# Minibinder mutants against a bacterial decarboxylase

The binder covered a surface of 2-oxo-4-hydroxy-4-carboxy-5-ureidoimidazoline decarboxylase where an N-terminal loop meets several helices, forming a patch of leucine and proline bordered by charged side chains.

Target: MQTMTAPMIAPLRLEDVNALSERAFVELLGEVFEHSPWVASRAFAARPFADISALHTAMVHEMQRANQAEKLALLCAHPELAGKAAQRGELTSASTQEQSRAGLNALNPQEMQRITDLNTAYRARHGFPFIVCVGQHTKDSIFSVFAQRVANAPAQEQVEALSQVTAIALLRLNKLISH

Starting binder: GLTRRERRRQVRRGKRLLRKLRKVFPELTRDSQPLYAILQRAVELVENNPATDDEMMNVFHFTKILTRRVRRDQREARRRFRAGLGPAPPLLVL

Here is the predicted structure of the unmutated complex.
Amino acid sequence: MQTMTAPMIAPLRLEDVNALSERAFVELLGEVFEHSPWVASRAFAARPFADISALHTAMVHEMQRANQAEKLALLCAHPELAGKAAQRGELTSASTQEQSRAGLNALNPQEMQRITDLNTAYRARHGFPFIVCVGQHTKDSIFSVFAQRVANAPAQEQVEALSQVTAIALLRLNKLISH
Amino acid sequence: GLTRRERRRQVRRGKRLLRKLRKVFPELTRDSQPLYAILQRAVELVENNPATDDEMMNVFHFTKILTRRVRRDQREARRRFRAGLGPAPPLLVL
Repeated sequence: MQTMTAPMIAPLRLEDVNALSERAFVELLGEVFEHSPWVASRAFAARPFADISALHTAMVHEMQRANQAEKLALLCAHPELAGKAAQRGELTSASTQEQSRAGLNALNPQEMQRITDLNTAYRARHGFPFIVCVGQHTKDSIFSVFAQRVANAPAQEQVEALSQVTAIALLRLNKLISH
Repeated sequence: GLTRRERRRQVRRGKRLLRKLRKVFPELTRDSQPLYAILQRAVELVENNPATDDEMMNVFHFTKILTRRVRRDQREARRRFRAGLGPAPPLLVL
């Protein structure tokens, strides 16, 4: 491994990823899918990866072919937006950074009550926490999307939630790995 | 979220970990040595320019990963030593 050019923005290169042992690969990439290292573990066999997109596709493929119980466990492993885990500082580093960028770490009392009510309604209807890739949202657009998705049919919403998980995974990969 | 001051504290923790592990680098496992190199690069990125929040959080992230890996390696080495299957591991305070 080695010689970097001036444009290295993240500490991993794809060639580093392709050279890792399975143990190190899962240690580094296992939390790309929230608390679900089995995704990375299963994707390891698809190395070498030609680019970040190929790595992401391999991981998404393993998530998509997983059984219903595994998919549900993956969804349920995610923290609620501005929920009790966030309030107690129990989020992963990646989750903390993601929520901070959307302004979810500094909600006023009215916003906090509103998001608490939405989280409660969403979980009651769908059985897992609301999941959104916050990087493309403002606070207002998050509240709007949240309200809309509370009303979705449960099966439709599971498909949408898994889609958001794949988007979050790509964002996380892009922060860890240089082009 | 972390303040800029808190993020800088996490960078200092990462640097301290590298200093401690440099002293015992040849004894690090084949799983730990690449993680050390990755953390070293994450620290270099922070040091070479005004650090971005992502760069500082990467140092925090990889510091946690390397710490966990080294602790697991230490536990495994202690078990092997107690079983007569290997040398006593170096004492590390992480």

The 94-residue starting binder, which served as the first lead, faced this patch with helices 2 and 3. All structures and outcomes were computed, and none was tested by experiment.

## p.Phe60Leu and p.Asp73Tyr

With p.Phe60Leu and p.Asp73Tyr included, the binder was predicted to fall far short of the current lead. On helix 3, Phe60 had rested against target Ser93, and Asp73 had grazed target Arg23. The mutant could not be placed reliably, leaving the cause unresolved.

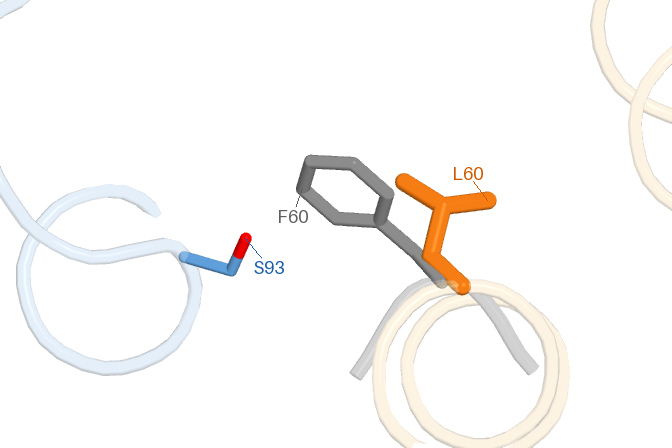
p.Phe60Leu beside target Ser93, with the old side chain gray, the new one orange and the target blue. Here and below, any dashes link polar atoms that lie close in one sampled model; the discussion ignores those that don't recur across predictions.

## p.Arg41Trp and p.Asp53Tyr

In silico, affinity with p.Arg41Trp and p.Asp53Tyr declined steeply relative to the current lead. Arg41 on helix 2 had formed a salt bridge with target Asp16 and a hydrogen bond to the target Pro11 backbone, whereas Asp53 only brushed target Gln97. No dependable complex emerged. Losing the arginine's polar contacts was a plausible cause, though neither mutation was tested alone.

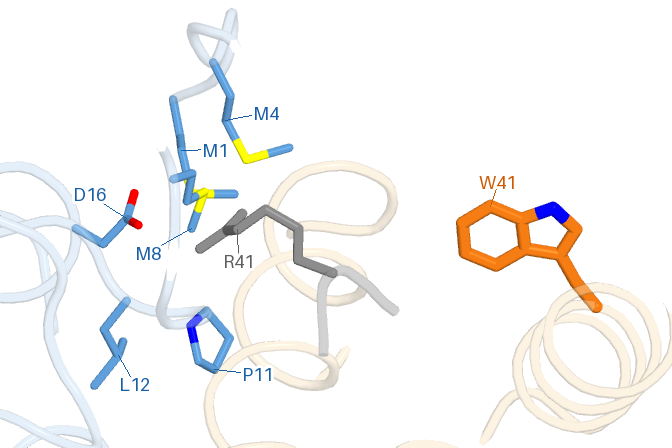
p.Arg41Trp overlaid on the earlier pose, near target Met8, Pro11 and Asp16.

## p.Pro34Arg and p.Ile65Val

In the predictions, p.Pro34Arg with p.Ile65Val appeared to boost binding, and this mutant became the current lead. Pro34 on helix 2 had scarcely reached target Leu20, while arginine lay against both it and target Ala19. Val65 on helix 3 kept isoleucine's contacts with target Glu27 and Leu28. Longer reach, removal of a helical proline or reduced bulk at 65 could each have helped.

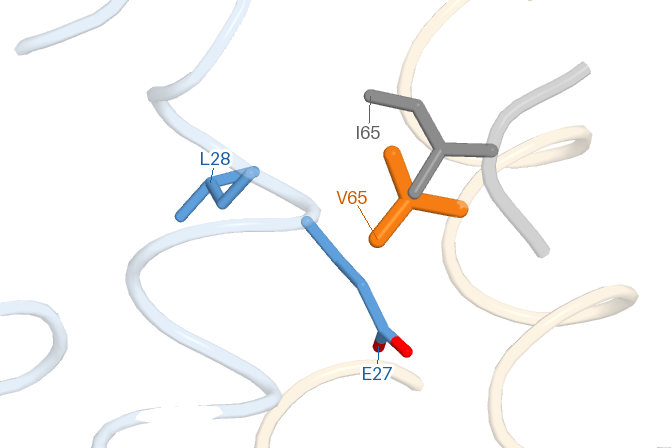
p.Ile65Val beside target Glu27 and Leu28.

## p.Arg69Val

The binder with p.Arg69Val was a stronger predicted hit and replaced the current lead. Arg69 on helix 3 had paired with target Glu27 but sat near the like charge of target Arg23. Valine fitted against target Ala24 and Glu27, while binder Arg68 took over the salt bridge. Relief of repulsion may have contributed, although binder Arg72 now approached target Arg23.

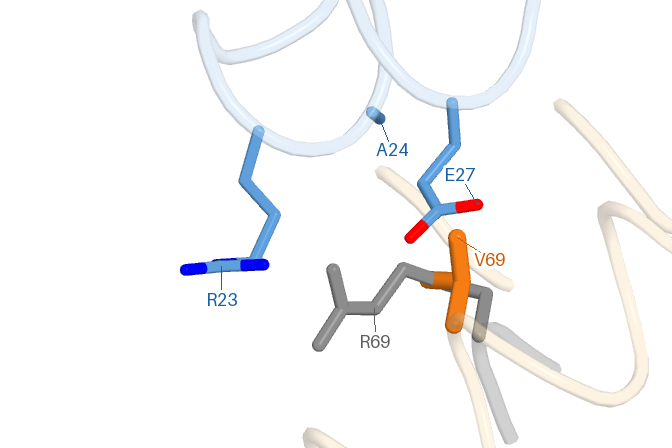
p.Arg69Val among target Arg23, Ala24 and Glu27.

## p.Asp31Ala and p.Asp53Ser

For p.Asp31Ala with p.Asp53Ser, binding was expected to fall far below that of the current lead. Asp31 on helix 2 had hydrogen-bonded to the side chain and backbone of target Ser21, whereas alanine made no lasting contact. Ser53 retained little of aspartate's contact with target Gln97. The missing hydrogen bonds seemed the likelier cause, but the mutations were not separated.

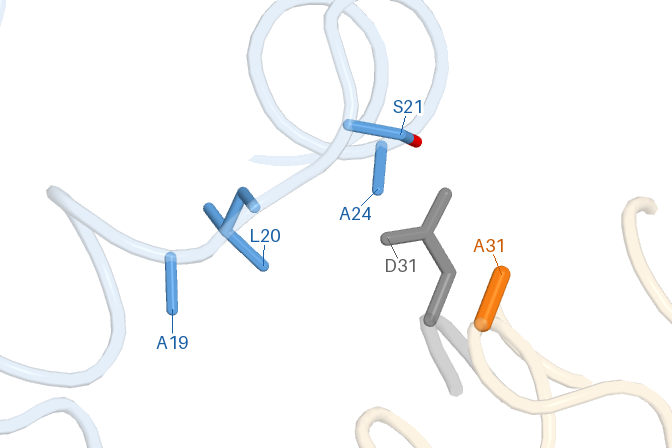
p.Asp31Ala near target Ser21 and Ala24.

## p.Arg34Ile and p.Glu55Tyr

With p.Arg34Ile and p.Glu55Tyr, modelled affinity stayed about level with the current lead, which was retained. Ile34 still met target Ala19 and Leu20 and added Asp16. Glu55 had skimmed target Ile9, while tyrosine lay against target Met8 and Ile9 and bonded to the latter's backbone. These extra contacts brought no evident gain.

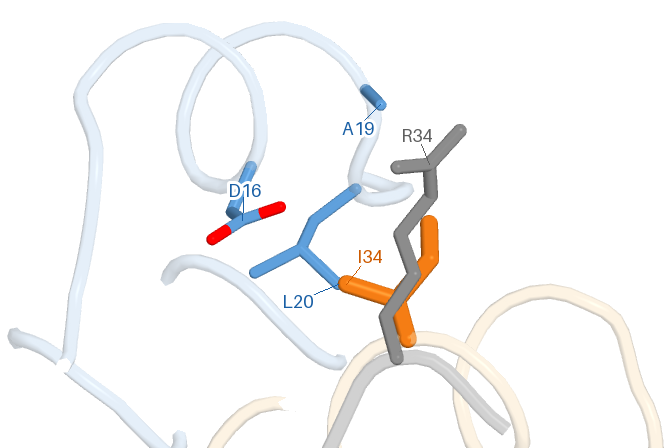
p.Arg34Ile beside target Asp16, Ala19 and Leu20.

## p.Val65Phe

Carrying p.Val65Phe, the binder was predicted to underperform the current lead by a wide margin. Phenylalanine still touched target Glu27 and Leu28, but binder His61 lost its packing and backbone hydrogen bond with target Leu28. The ring probably propped helix 3 away from the surface.

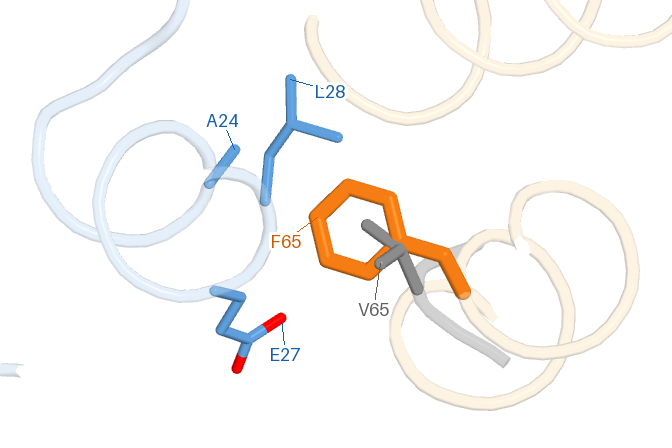
p.Val65Phe beside target Ala24, Glu27 and Leu28.

## p.Asn58Met and p.Arg68Met

Computed affinity with p.Asn58Met and p.Arg68Met declined relative to the current lead. Met58 exchanged a hydrogen bond to the target Lys175 backbone for nonpolar contact with target Pro11 and Leu176. Met68 gave up the salt bridge to target Glu27. Either polar loss on helix 3 could have mattered.

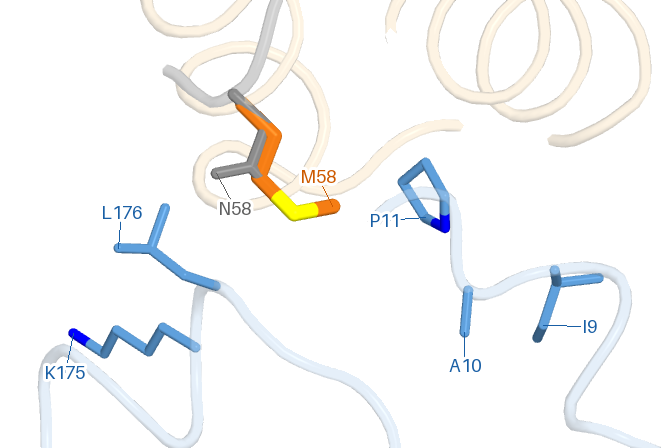
p.Asn58Met among target Pro11, Lys175 and Leu176.

## p.Asp31Glu

As modelled, p.Asp31Glu appeared neutral and was not carried forward. Glutamate lost aspartate's close packing against target Ser21 and Ala24 but preserved the hydrogen bonds to that serine, suggesting that the carboxylate mattered more than side-chain length.

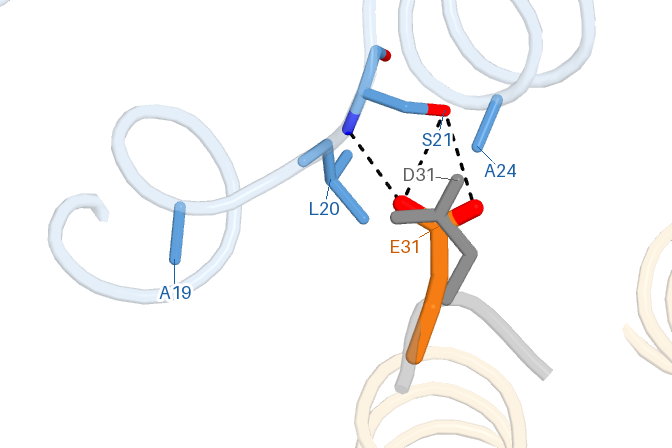
p.Asp31Glu near target Ser21 and Ala24.

## p.Val65Trp and p.Arg72Asp

The binder with p.Val65Trp and p.Arg72Asp was a much weaker predicted hit than the current lead. Asp72 replaced a like-charge encounter with a salt bridge to target Arg23. Trp65 reached target Leu176 and bonded to the target Glu27 backbone. However, binder His61 again lost hold of target Leu28, suggesting that bulk at 65 outweighed these additions.

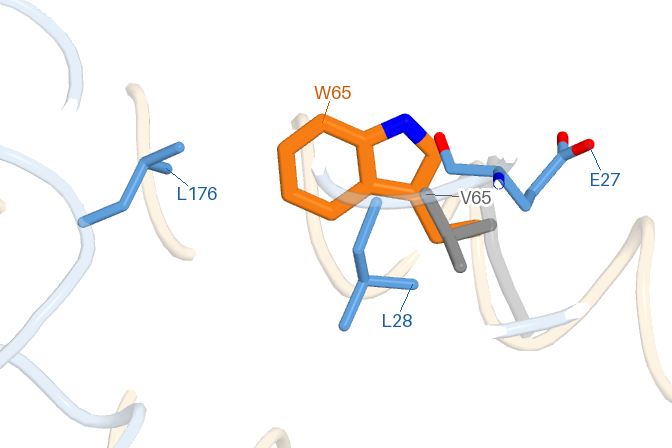
p.Val65Trp among target Glu27, Leu28 and Leu176.

## p.Gln10Ile and p.Phe60Asp

For p.Gln10Ile with p.Phe60Asp, binding was expected to rise, and the mutant became the current lead. Position 10 on helix 1 had no stable target contact before or after, and Asp60 dropped phenylalanine's faint contact with target Ser93. Elsewhere, binder Arg41 gained a hydrogen bond to the target Ala10 backbone and binder Asn58 met target Leu176, while other contacts disappeared. The mutated residues' own contacts did not explain the gain.

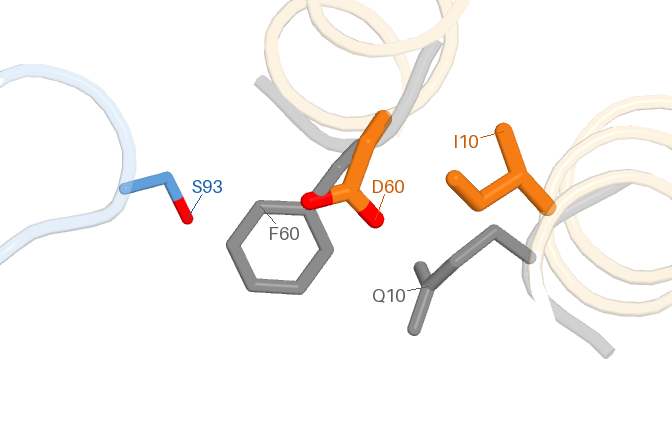
p.Phe60Asp and p.Gln10Ile, with target Ser93.

## p.Ala42Phe

With p.Ala42Phe, modelled affinity sank below that of the current lead. Alanine on helix 2 had sat against target Pro11. Phenylalanine also reached target Leu12, but binder His61 lost its packing against target Leu28, perhaps because the ring crowded a close-fitting site.

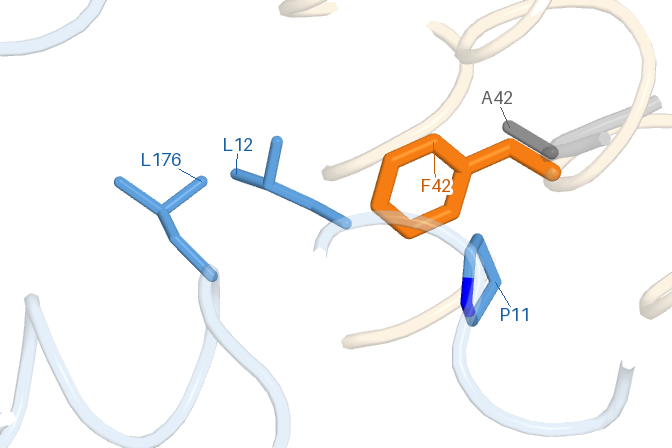
p.Ala42Phe among target Pro11, Leu12 and Leu176.

## p.Val65Trp

With p.Val65Trp alone, the binder was predicted to trail far behind the current lead. Tryptophan kept valine's partners and added a hydrogen bond to target Glu27. Meanwhile, binder Arg41 lost its bond to target Ala10 and its packing against Pro11, and binder Asn58 left target Leu176. A large ring here seemed sufficient to disturb both contacting helices.

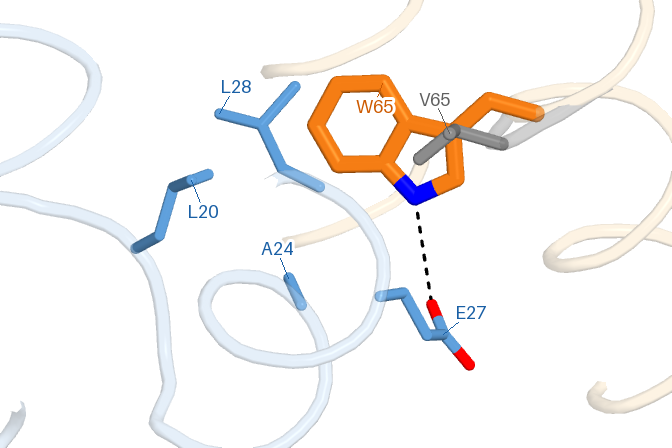
p.Val65Trp near target Leu20, Ala24, Glu27 and Leu28.

## p.Glu44Asn and p.Leu45Tyr

In silico, affinity with p.Glu44Asn and p.Leu45Tyr was on par with the current lead, which stayed in place. Asn44 lost glutamate's contact with target Ile9, and position 45 shifted from target Ile9 and Pro11 to Met8. This edge of the interface apparently tolerated rearrangement.

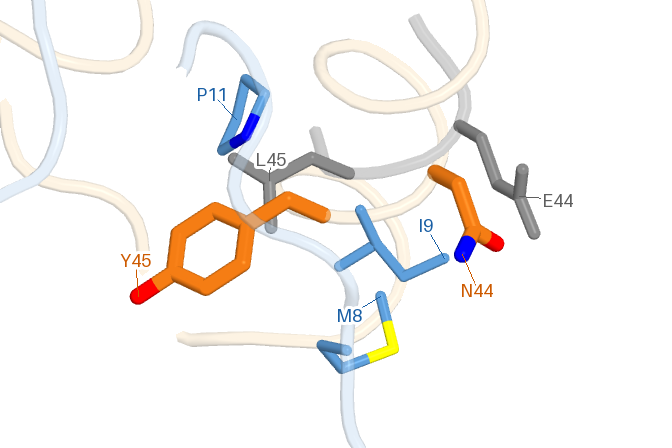
p.Leu45Tyr and p.Glu44Asn beside target Met8, Ile9 and Pro11.

## p.Asp54Glu

For p.Asp54Glu, binding was expected to hold, and the current lead was kept. The longer acid on helix 3 preserved the salt bridge to target Arg101 and added one to target Lys175. Its greater flexibility may have offset the new pairing.

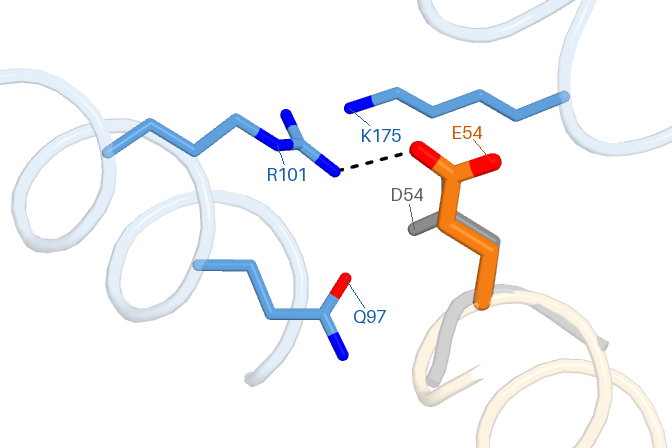
p.Asp54Glu among target Gln97, Arg101 and Lys175.

## The resulting design and the target's preferences

The best design carried p.Gln10Ile, p.Pro34Arg, p.Phe60Asp, p.Ile65Val and p.Arg69Val. Its interface was confidently modelled, and its predicted binding far exceeded that of the start.

Final binder: GLTRRERRRIVRRGKRLLRKLRKVFPELTRDSQRLYAILQRAVELVENNPATDDEMMNVDHFTKVLTRVVRRDQREARRRFRAGLGPAPPLLVL

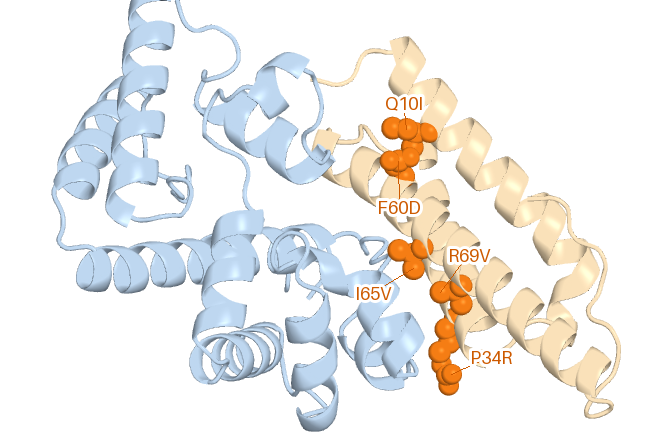
The final complex, with the target pale blue, the binder pale orange and side chains that differ from the start as orange spheres.

On binder helix 2, the predictions favored a carboxylate at 31 for target Ser21, arginine or possibly isoleucine at 34 against target Ala19 and Leu20, arginine at 41 for target Asp16 and the nearby loop backbone, and a small residue at 42. Binder Ile38 and Phe62, never varied, supplied hydrophobic contact around target Leu12.

On helix 3, they favored an acid at 54 for target Arg101, compact valines at 65 and 69, and retention of the polar contacts made by Asn58, His61 and Arg68. Several of these preferences rested only on paired mutations or modelled contacts. The clearest things to avoid were aromatic bulk at 65 and, less severely, at 42, where larger side chains came with lost contacts elsewhere.